# A nanobody against a Bifidobacterium asparagine synthase

Target, asparagine synthase from Bifidobacterium (possibly a single domain): MQTDDTMANTSLKDQISLYPKEGGAIVFVNDTGEYLQINEIGRIILDGLMHGKTVEDCTNEIAEEYRADRQIIVRDTERFLADMGKHVRL

Starting binder, a nanobody of 121 residues: EVQLVESGGGLVQPGGSLRLSCAASGFTDTFPLMAWYRQAPGKGRELVAGIFIGGRAFYADSVKGRFTISRDNAKNTLYLQMNSLRPEDTAVYYCAADDRYTDIVDSFDHWGQGTLVTVSS

Folding the sequences together gives this model.
Amino acid sequence: MQTDDTMANTSLKDQISLYPKEGGAIVFVNDTGEYLQINEIGRIILDGLMHGKTVEDCTNEIAEEYRADRQIIVRDTERFLADMGKHVRL
Amino acid sequence: EVQLVESGGGLVQPGGSLRLSCAASGFTDTFPLMAWYRQAPGKGRELVAGIFIGGRAFYADSVKGRFTISRDNAKNTLYLQMNSLRPEDTAVYYCAADDRYTDIVDSFDHWGQGTLVTVSS
């Protein structure tokens, strides 16, 4: 039985391309050719994860920069990442 | 139920100014994100500007330096000051509000009915 090497470490940076635009970014999903539109907070999260930051690092930075309620930004980030998980492996 | 009602649209000459307002009714607490979109005849709806609850704003390139978005959280009201108006700014302007700081589909939970801005000689 063949072992599928696609279960090896496929990082987020290998799965998507981010194209900055006003108010956020366009996400291109490399495997499917899908385009997703996200706002600047979503861009900060994905860019941070692509460069080795933890989710907690991203949410702390966003809460400070945007003066956001920390519990709400954590909840919204978790929802955002769950939705991203429908398109990419997180 | 939340309703967003835009006002302040009208006919203005090129180079003129208008100030749009958007009032929320059916009051909820303060929205994390509010925005203005516009739709010109025969074109898709496009972002004009957005503003987060803390006051950080962002703009489409086409309006940067000419338009200013602001909000009054106590009145739950969104504003758009439009200066140096051009014929290409002619559109129906929509107020939008979101219950979330971020989402994978750049869609808003609540939309207004729109207010028409016509920039013509």

The target site combined a strand, Leu36 to Asn39, with helices bearing hydrophobic side chains (Ile41, Tyr66, Ile73, Phe80, Met84) among charged ones (Glu65, Asp76, Arg79, Asp83). The binder laid its CDR3 loop across strand and helices, while CDR2 covered the area around target Tyr66. Numbering is sequential along each chain and follows no antibody scheme.

All structures and outcomes were computed rather than measured, so every effect on binding is a prediction. Each mutant was built from, and compared with, the best design so far, called the baseline.

## 1. Positions 33 and 99

The binder received tyrosine in place of Leu33 and arginine in place of Asp99. The predicted outcome was a gain of affinity. In CDR1, Leu33 had only grazed target Asn39, whereas the tyrosine packed against it. In CDR3, Arg99 made little contact, but the swap removed a negative charge near target Asp76. Either closer packing or reduced repulsion could have helped. Both swaps entered the baseline.

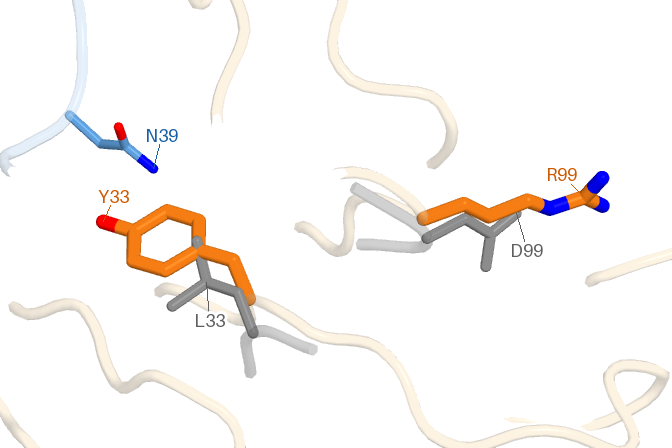
Tyrosine in place of Leu33 and arginine in place of Asp99, with target Asn39; old side chains are gray, new ones orange and target residues blue. These views use one predicted model apiece and draw its polar contacts as dashes; the text follows the consensus of the predictions, so the two can differ.

## 2. Positions 33 and 101

With lysine in place of Tyr33 and arginine in place of Tyr101, the binder was predicted to fall far short of the baseline. Tyr33 had rested on target Asn39, and Tyr101 on a nonpolar patch of target Ile41, Ala68, Ile72 and Ile73. Burying a charge there would probably be costly, although the mutant could not be placed reliably on the target.

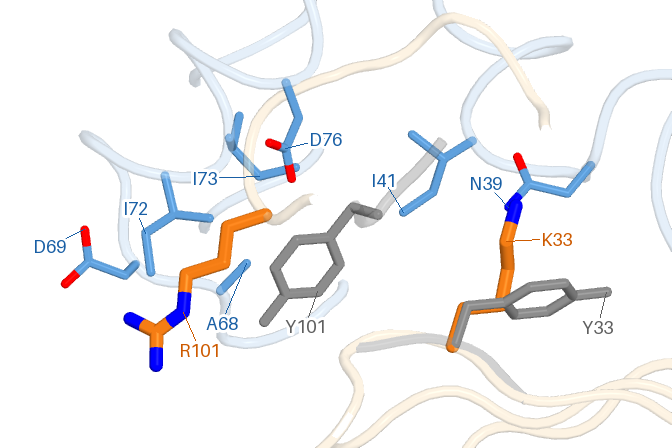
Arginine in place of Tyr101 and lysine in place of Tyr33, laid onto the earlier pose near target Asn39, Ile41 and Ile73.

## 3. Positions 52 and 104

Carrying methionine in place of Phe52 and leucine in place of Ile104, the binder was expected to bind far worse. Phe52 in CDR2 had contacted target Asn39, Ile41 and Tyr66, and Ile104 in CDR3 had lain against target Leu36, Phe80, Asp83 and Met84. No dependable complex emerged. Both swaps preserved hydrophobicity, which suggested that shape mattered at one or both positions.

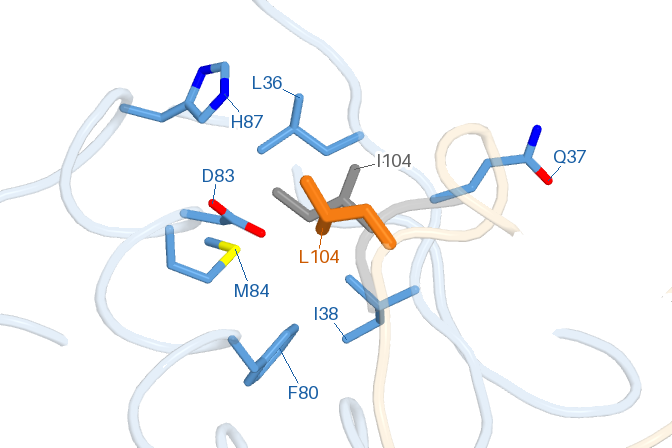
Leucine in place of Ile104, beside target Leu36, Phe80 and Met84.

## 4. Positions 100 and 104

Histidine in place of Arg100 and tyrosine in place of Ile104 yielded a modelled grip about as firm as the baseline's. His100 hydrogen-bonded to target Arg79, where two positive charges had been close. Tyr104 kept the isoleucine's contacts, reached target Ile38 and hydrogen-bonded to target Asp83. However, binder Thr102 traded its hydrogen bonds to target Asn39 and Gly42 for one to Thr77, so gains and losses may have cancelled. Neither swap was kept.

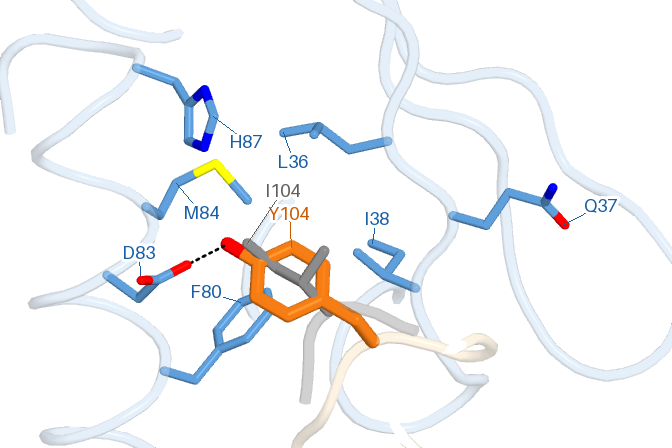
Tyrosine in place of Ile104, beside target Ile38, Phe80 and Asp83.

## 5. Positions 59 and 105

With phenylalanine in place of Tyr59 and leucine in place of Val105, predicted binding stayed about level. Either ring at position 59 in CDR2 merely brushed target Glu22. Leu105 kept the backbone hydrogen bond to target Gln37 and extended its packing to Ile38 and Asn39 on the same strand, without evident benefit. The baseline stood.

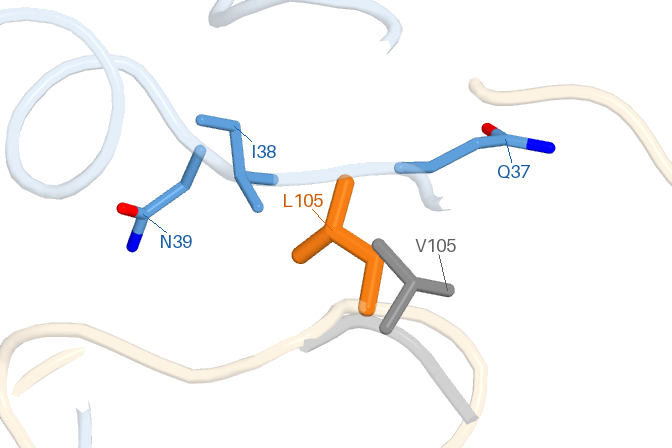
Leucine in place of Val105, along target Gln37, Ile38 and Asn39.

## 6. Positions 101 and 105

This mutant had isoleucine in place of Tyr101 and glycine in place of Val105. The prediction was a gain of affinity. Ile101 kept the backbone hydrogen bonds to target Asn39 and Asp76 and packed on target Ile41 and Asp76. It relinquished target Ala68, Ile72 and Ile73, while binder Ile53 took up the Ala68 contact. Gly105 retained the bond to target Gln37, which required no side chain. The smaller residues may have let the loops settle better, and both were carried forward.

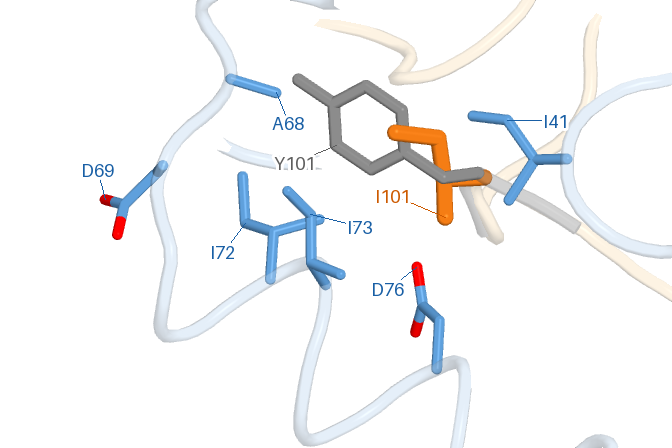
Isoleucine in place of Tyr101, among target Ile41, Ala68, Ile73 and Asp76.

## 7. Positions 56 and 103

With glutamate in place of both Arg56 and Asp103, the binder was predicted to underperform the baseline badly. Arg56 in CDR2 had packed on target Tyr66 and formed a salt bridge with target Glu65, a pairing that glutamate could not make. Asp103 already lay near target Asp83, and its replacement was also acidic. Repulsion was a plausible cause, but the mutant's position on the target remained uncertain.

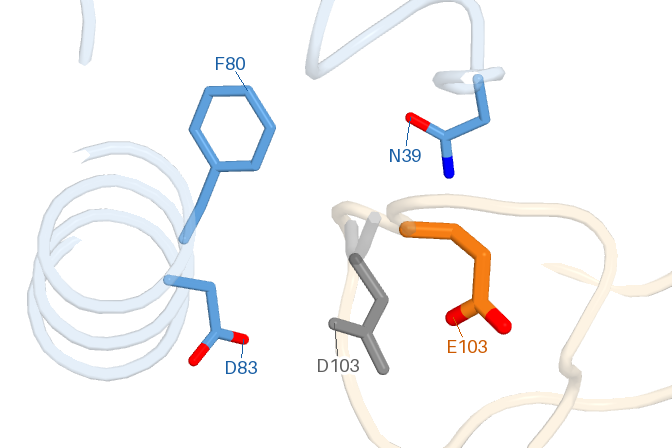
Glutamate in place of Asp103, near target Asn39, Phe80 and Asp83.

## 8. Positions 102 and 105

Carrying asparagine in place of Thr102 and alanine in place of Gly105, the binder was computed to bind worse. Thr102 had hydrogen-bonded to target Asn39 and the backbone of target Gly42; asparagine lost both and bonded to target Thr77 instead. Ala105 preserved the backbone link to target Gln37. The lost threonine bonds seemed the likelier explanation, although neither swap was tested alone.

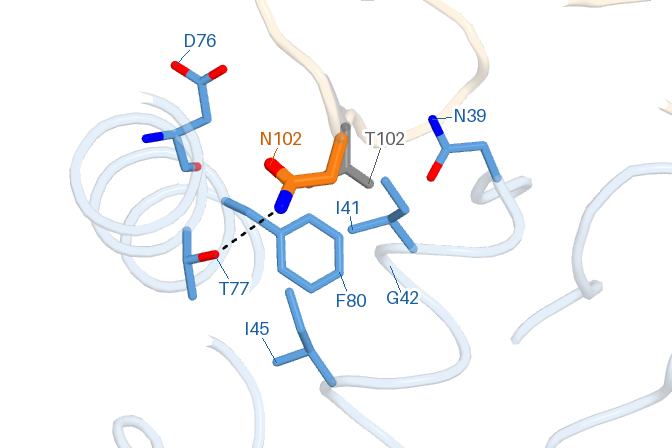
Asparagine in place of Thr102, among target Asn39, Gly42 and Thr77.

## 9. Positions 101 and 106

Tyrosine in place of Ile101 and isoleucine in place of Asp106 yielded a weaker predicted grip. The tyrosine recovered its former packing and added a hydrogen bond to the backbone of target Asp69. Meanwhile, binder Phe52 lost contact with target Asn39, and binder Ile53 with target Ala68. Ile106 leaned on target Gln37 as aspartate had. The large ring may have gained its contacts at the expense of CDR2, though a cost from Ile106 could not be excluded.

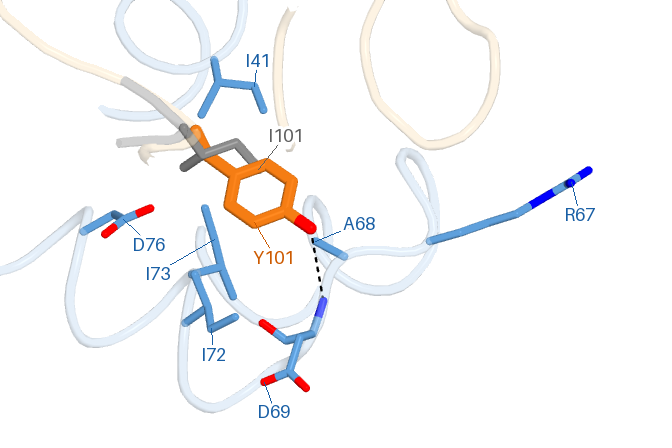
Tyrosine in place of Ile101, near target Ala68, Asp69, Ile72 and Ile73.

## 10. Positions 52 and 99

With leucine in place of Phe52 and aspartate in place of Arg99, predicted binding dropped sharply. The first swap removed the aromatic ring from target Ile41 and Tyr66, and the second restored an acid at a position near target Asp76. Either could have hurt, and there was no trustworthy structure to distinguish them.

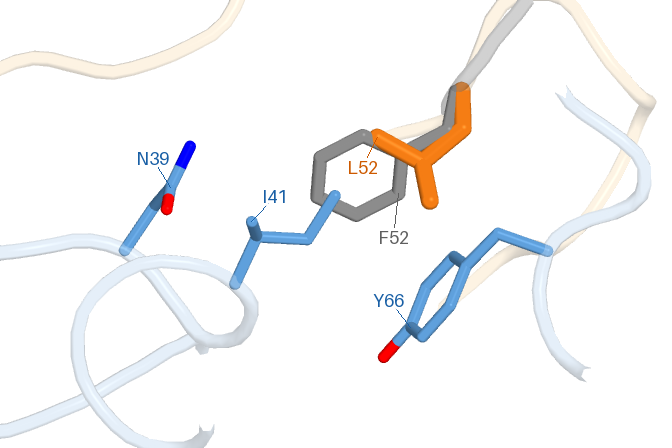
Leucine in place of Phe52, laid onto the earlier pose beside target Asn39, Ile41 and Tyr66.

## 11. Positions 52 and 104

The swaps were arginine in place of Phe52 and valine in place of Ile104. The predicted outcome was a large loss of affinity, with no well-defined complex. Arginine would bring charge to the largely nonpolar surface of target Ile41 and Tyr66. Valine, one carbon smaller than isoleucine, might underfill the space by target Leu36, Phe80 and Met84.

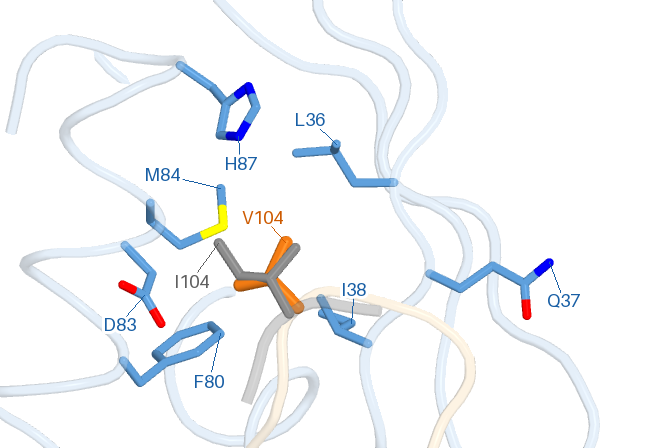
Valine in place of Ile104, beside target Leu36, Phe80 and Met84.

## 12. Positions 58 and 103

With methionine in place of Phe58 and glutamate in place of Asp103, the binder was expected to trail the baseline by a wide margin. Phe58 in CDR2 had rested on target Gly23, where the absence of a side chain can let a flat ring approach closely. The longer acid at 103 might also have come nearer to target Asp83. Both ideas remained conjecture, since the mutant's placement was unreliable.

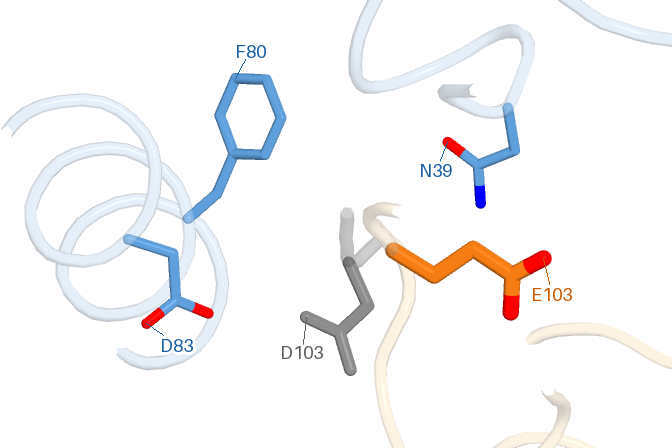
Glutamate in place of Asp103, with target Asn39, Phe80 and Asp83.

## 13. Positions 33 and 103

Carrying histidine in place of Tyr33 and arginine in place of Asp103, the binder was predicted to bind better. His33 made less contact with target Asn39 than tyrosine had, and Arg103 only skimmed target Gln37, Ile38 and Phe80. Charge offered a better explanation than packing, since an acid near target Asp83 had given way to a base. Elsewhere, binder Arg99 gained a backbone hydrogen bond to target Arg75, and binder Ile101 reached target Ile73. Both swaps joined the baseline.

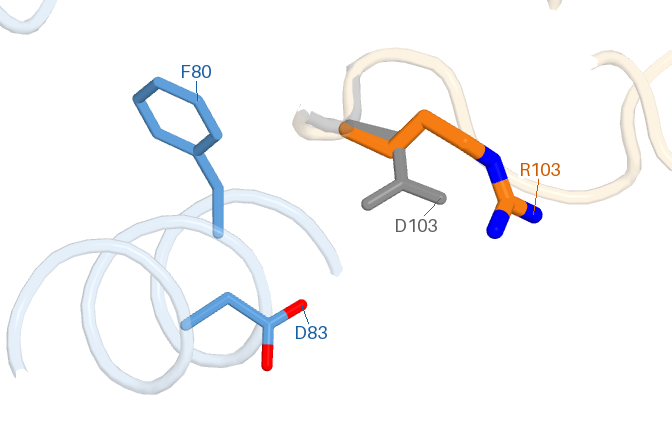
Arginine in place of Asp103, near target Phe80 and Asp83.

## 14. Positions 101 and 102

Asparagine in place of Ile101 and isoleucine in place of Thr102 yielded a far weaker computed grip and no credible binding geometry. The pair reversed a pattern that apparently suited the site. A polar amide replaced the hydrocarbon facing target Ile41 and Ile73, while position 102 lost the hydroxyl suited to bonding with target Asn39 and Gly42.

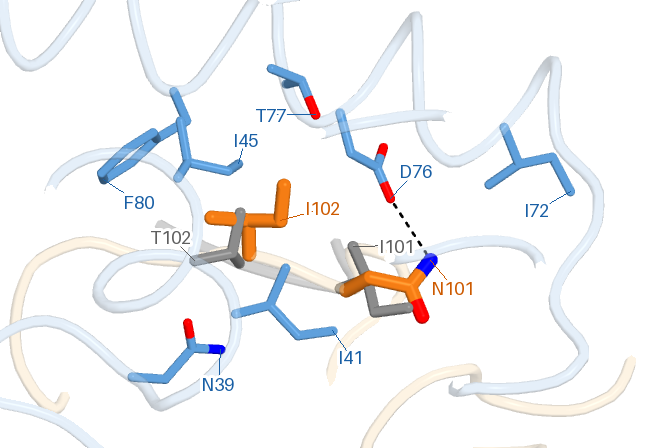
Asparagine in place of Ile101 and isoleucine in place of Thr102, near target Asn39, Ile41 and Phe80.

## 15. Positions 101 and 103

With valine in place of Ile101 and isoleucine in place of Arg103, predicted binding fell steeply. Valine offered less surface to target Ile41 and Ile73, and isoleucine removed a positive charge from the vicinity of target Asp83. The complex was too uncertain to show which mattered more.

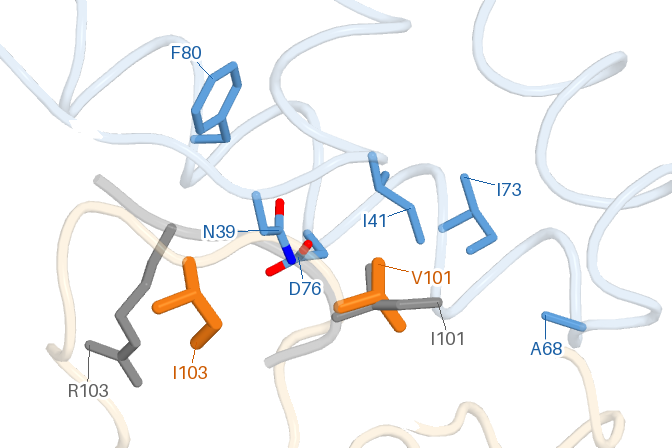
Valine in place of Ile101 and isoleucine in place of Arg103, with target Ile41, Ile73 and Phe80.

## 16. Positions 32 and 101

This mutant combined tryptophan in place of Pro32 with valine in place of Ile101. A large loss of affinity was predicted. Pro32 in CDR1 had touched target Ile72; tryptophan instead spread over target Ile41, Tyr66, Ala68 and Ile73. Val101 retained the isoleucine's partners, but binder Phe52, Ile53 and Asp61 lost interactions with target Asn39, Ala68 and Glu22, respectively. The bulky indole may have unseated its neighbours, though valine could also have contributed.

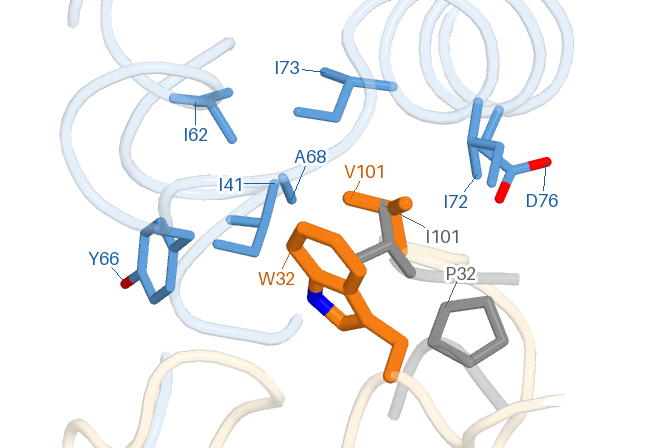
Tryptophan in place of Pro32 and valine in place of Ile101, among target Ile41, Tyr66, Ala68 and Ile73.

## 17. Positions 101 and 102

With valine in place of Ile101 and glutamate in place of Thr102, the binder was predicted to lag far behind the baseline. Thr102 had fitted against target Ile41 and Phe80 while making its hydrogen bonds. A longer, charged residue would probably fit poorly there, especially with target Asp76 nearby. No reliable structure was obtained, and valine's share remained unknown.

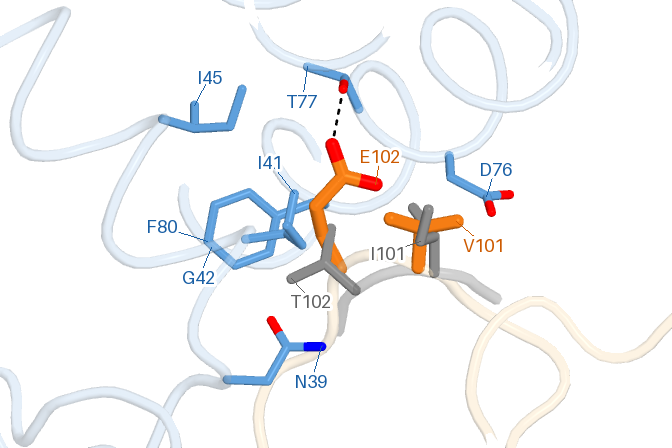
Valine in place of Ile101 and glutamate in place of Thr102, near target Ile41, Gly42, Asp76 and Phe80.

## 18. Positions 54 and 103

Carrying arginine in place of Gly54 and leucine in place of Arg103, the binder was expected to bind far worse. Gly54 in CDR2 had only brushed target Tyr66 and Arg67, and Arg103 also made little contact, so lost packing did not explain the result. Arg54 might have crowded or repelled target Arg67, while Leu103 gave up a possibly useful charge. The mutant could not be positioned with confidence.

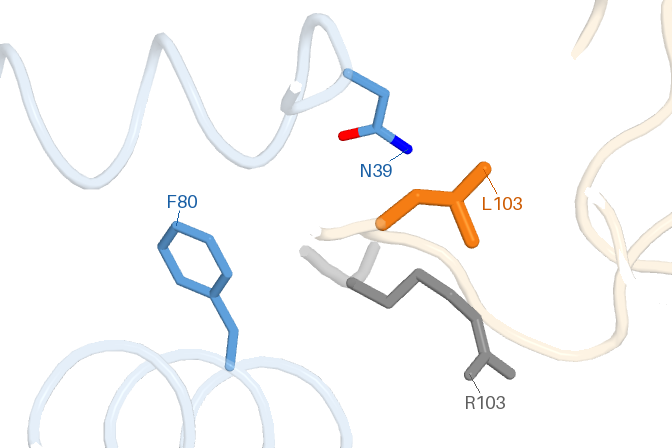
Leucine in place of Arg103, near target Asn39 and Phe80.

## The resulting design

The best design overall was mutant 13: EVQLVESGGGLVQPGGSLRLSCAASGFTDTFPHMAWYRQAPGKGRELVAGIFIGGRAFYADSVKGRFTISRDNAKNTLYLQMNSLRPEDTAVYYCAADRRITRIGDSFDHWGQGTLVTVSS

It differed from the start by His33, Arg99, Ile101, Arg103 and Gly105. Its interface was modelled with confidence, and its predicted binding was far better than that of the starting binder.

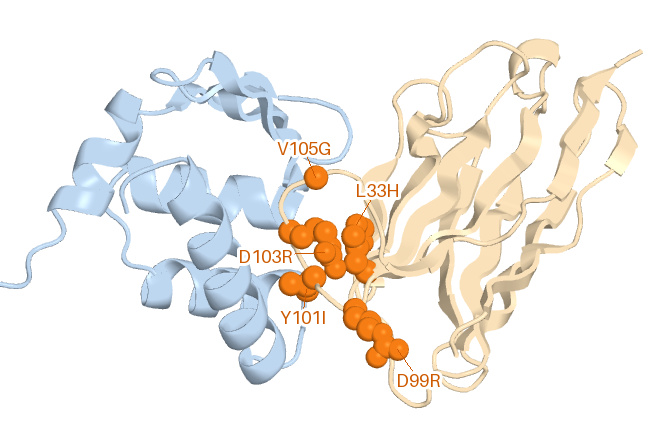
The whole final complex, with the target pale blue, the binder pale orange and side chains that differ from the start as orange spheres.

## What the target wanted from a binder

The predictions favored a CDR3 held by backbone hydrogen bonds, from position 101 to target Asn39 and Asp76 and from position 105 to target Gln37. Glycine sufficed at 105. The best combination placed isoleucine at 101 against target Ile41 and Ile73, a small hydrogen-bonding threonine at 102, and isoleucine at 104 against target Leu36, Phe80 and Met84. Tyrosine at 104 was tolerated alongside His100.

In CDR2, the predictions favored keeping aromatic rings at 52 and 58 and the salt bridge from Arg56 to target Glu65. They also favored designs with arginine rather than acids at 99 and 103, near target Asp76 and Asp83.

Changes to avoid included polar, charged or shortened replacements for Ile101, larger residues at 102, glutamate or aliphatic residues at 103, leucine or valine at 104, and bulk at 32 or 54. Because every mutant carried two swaps, these preferences remained inferences from pairs. Added contacts alone did not ensure better predicted binding, particularly when neighbouring residues lost theirs.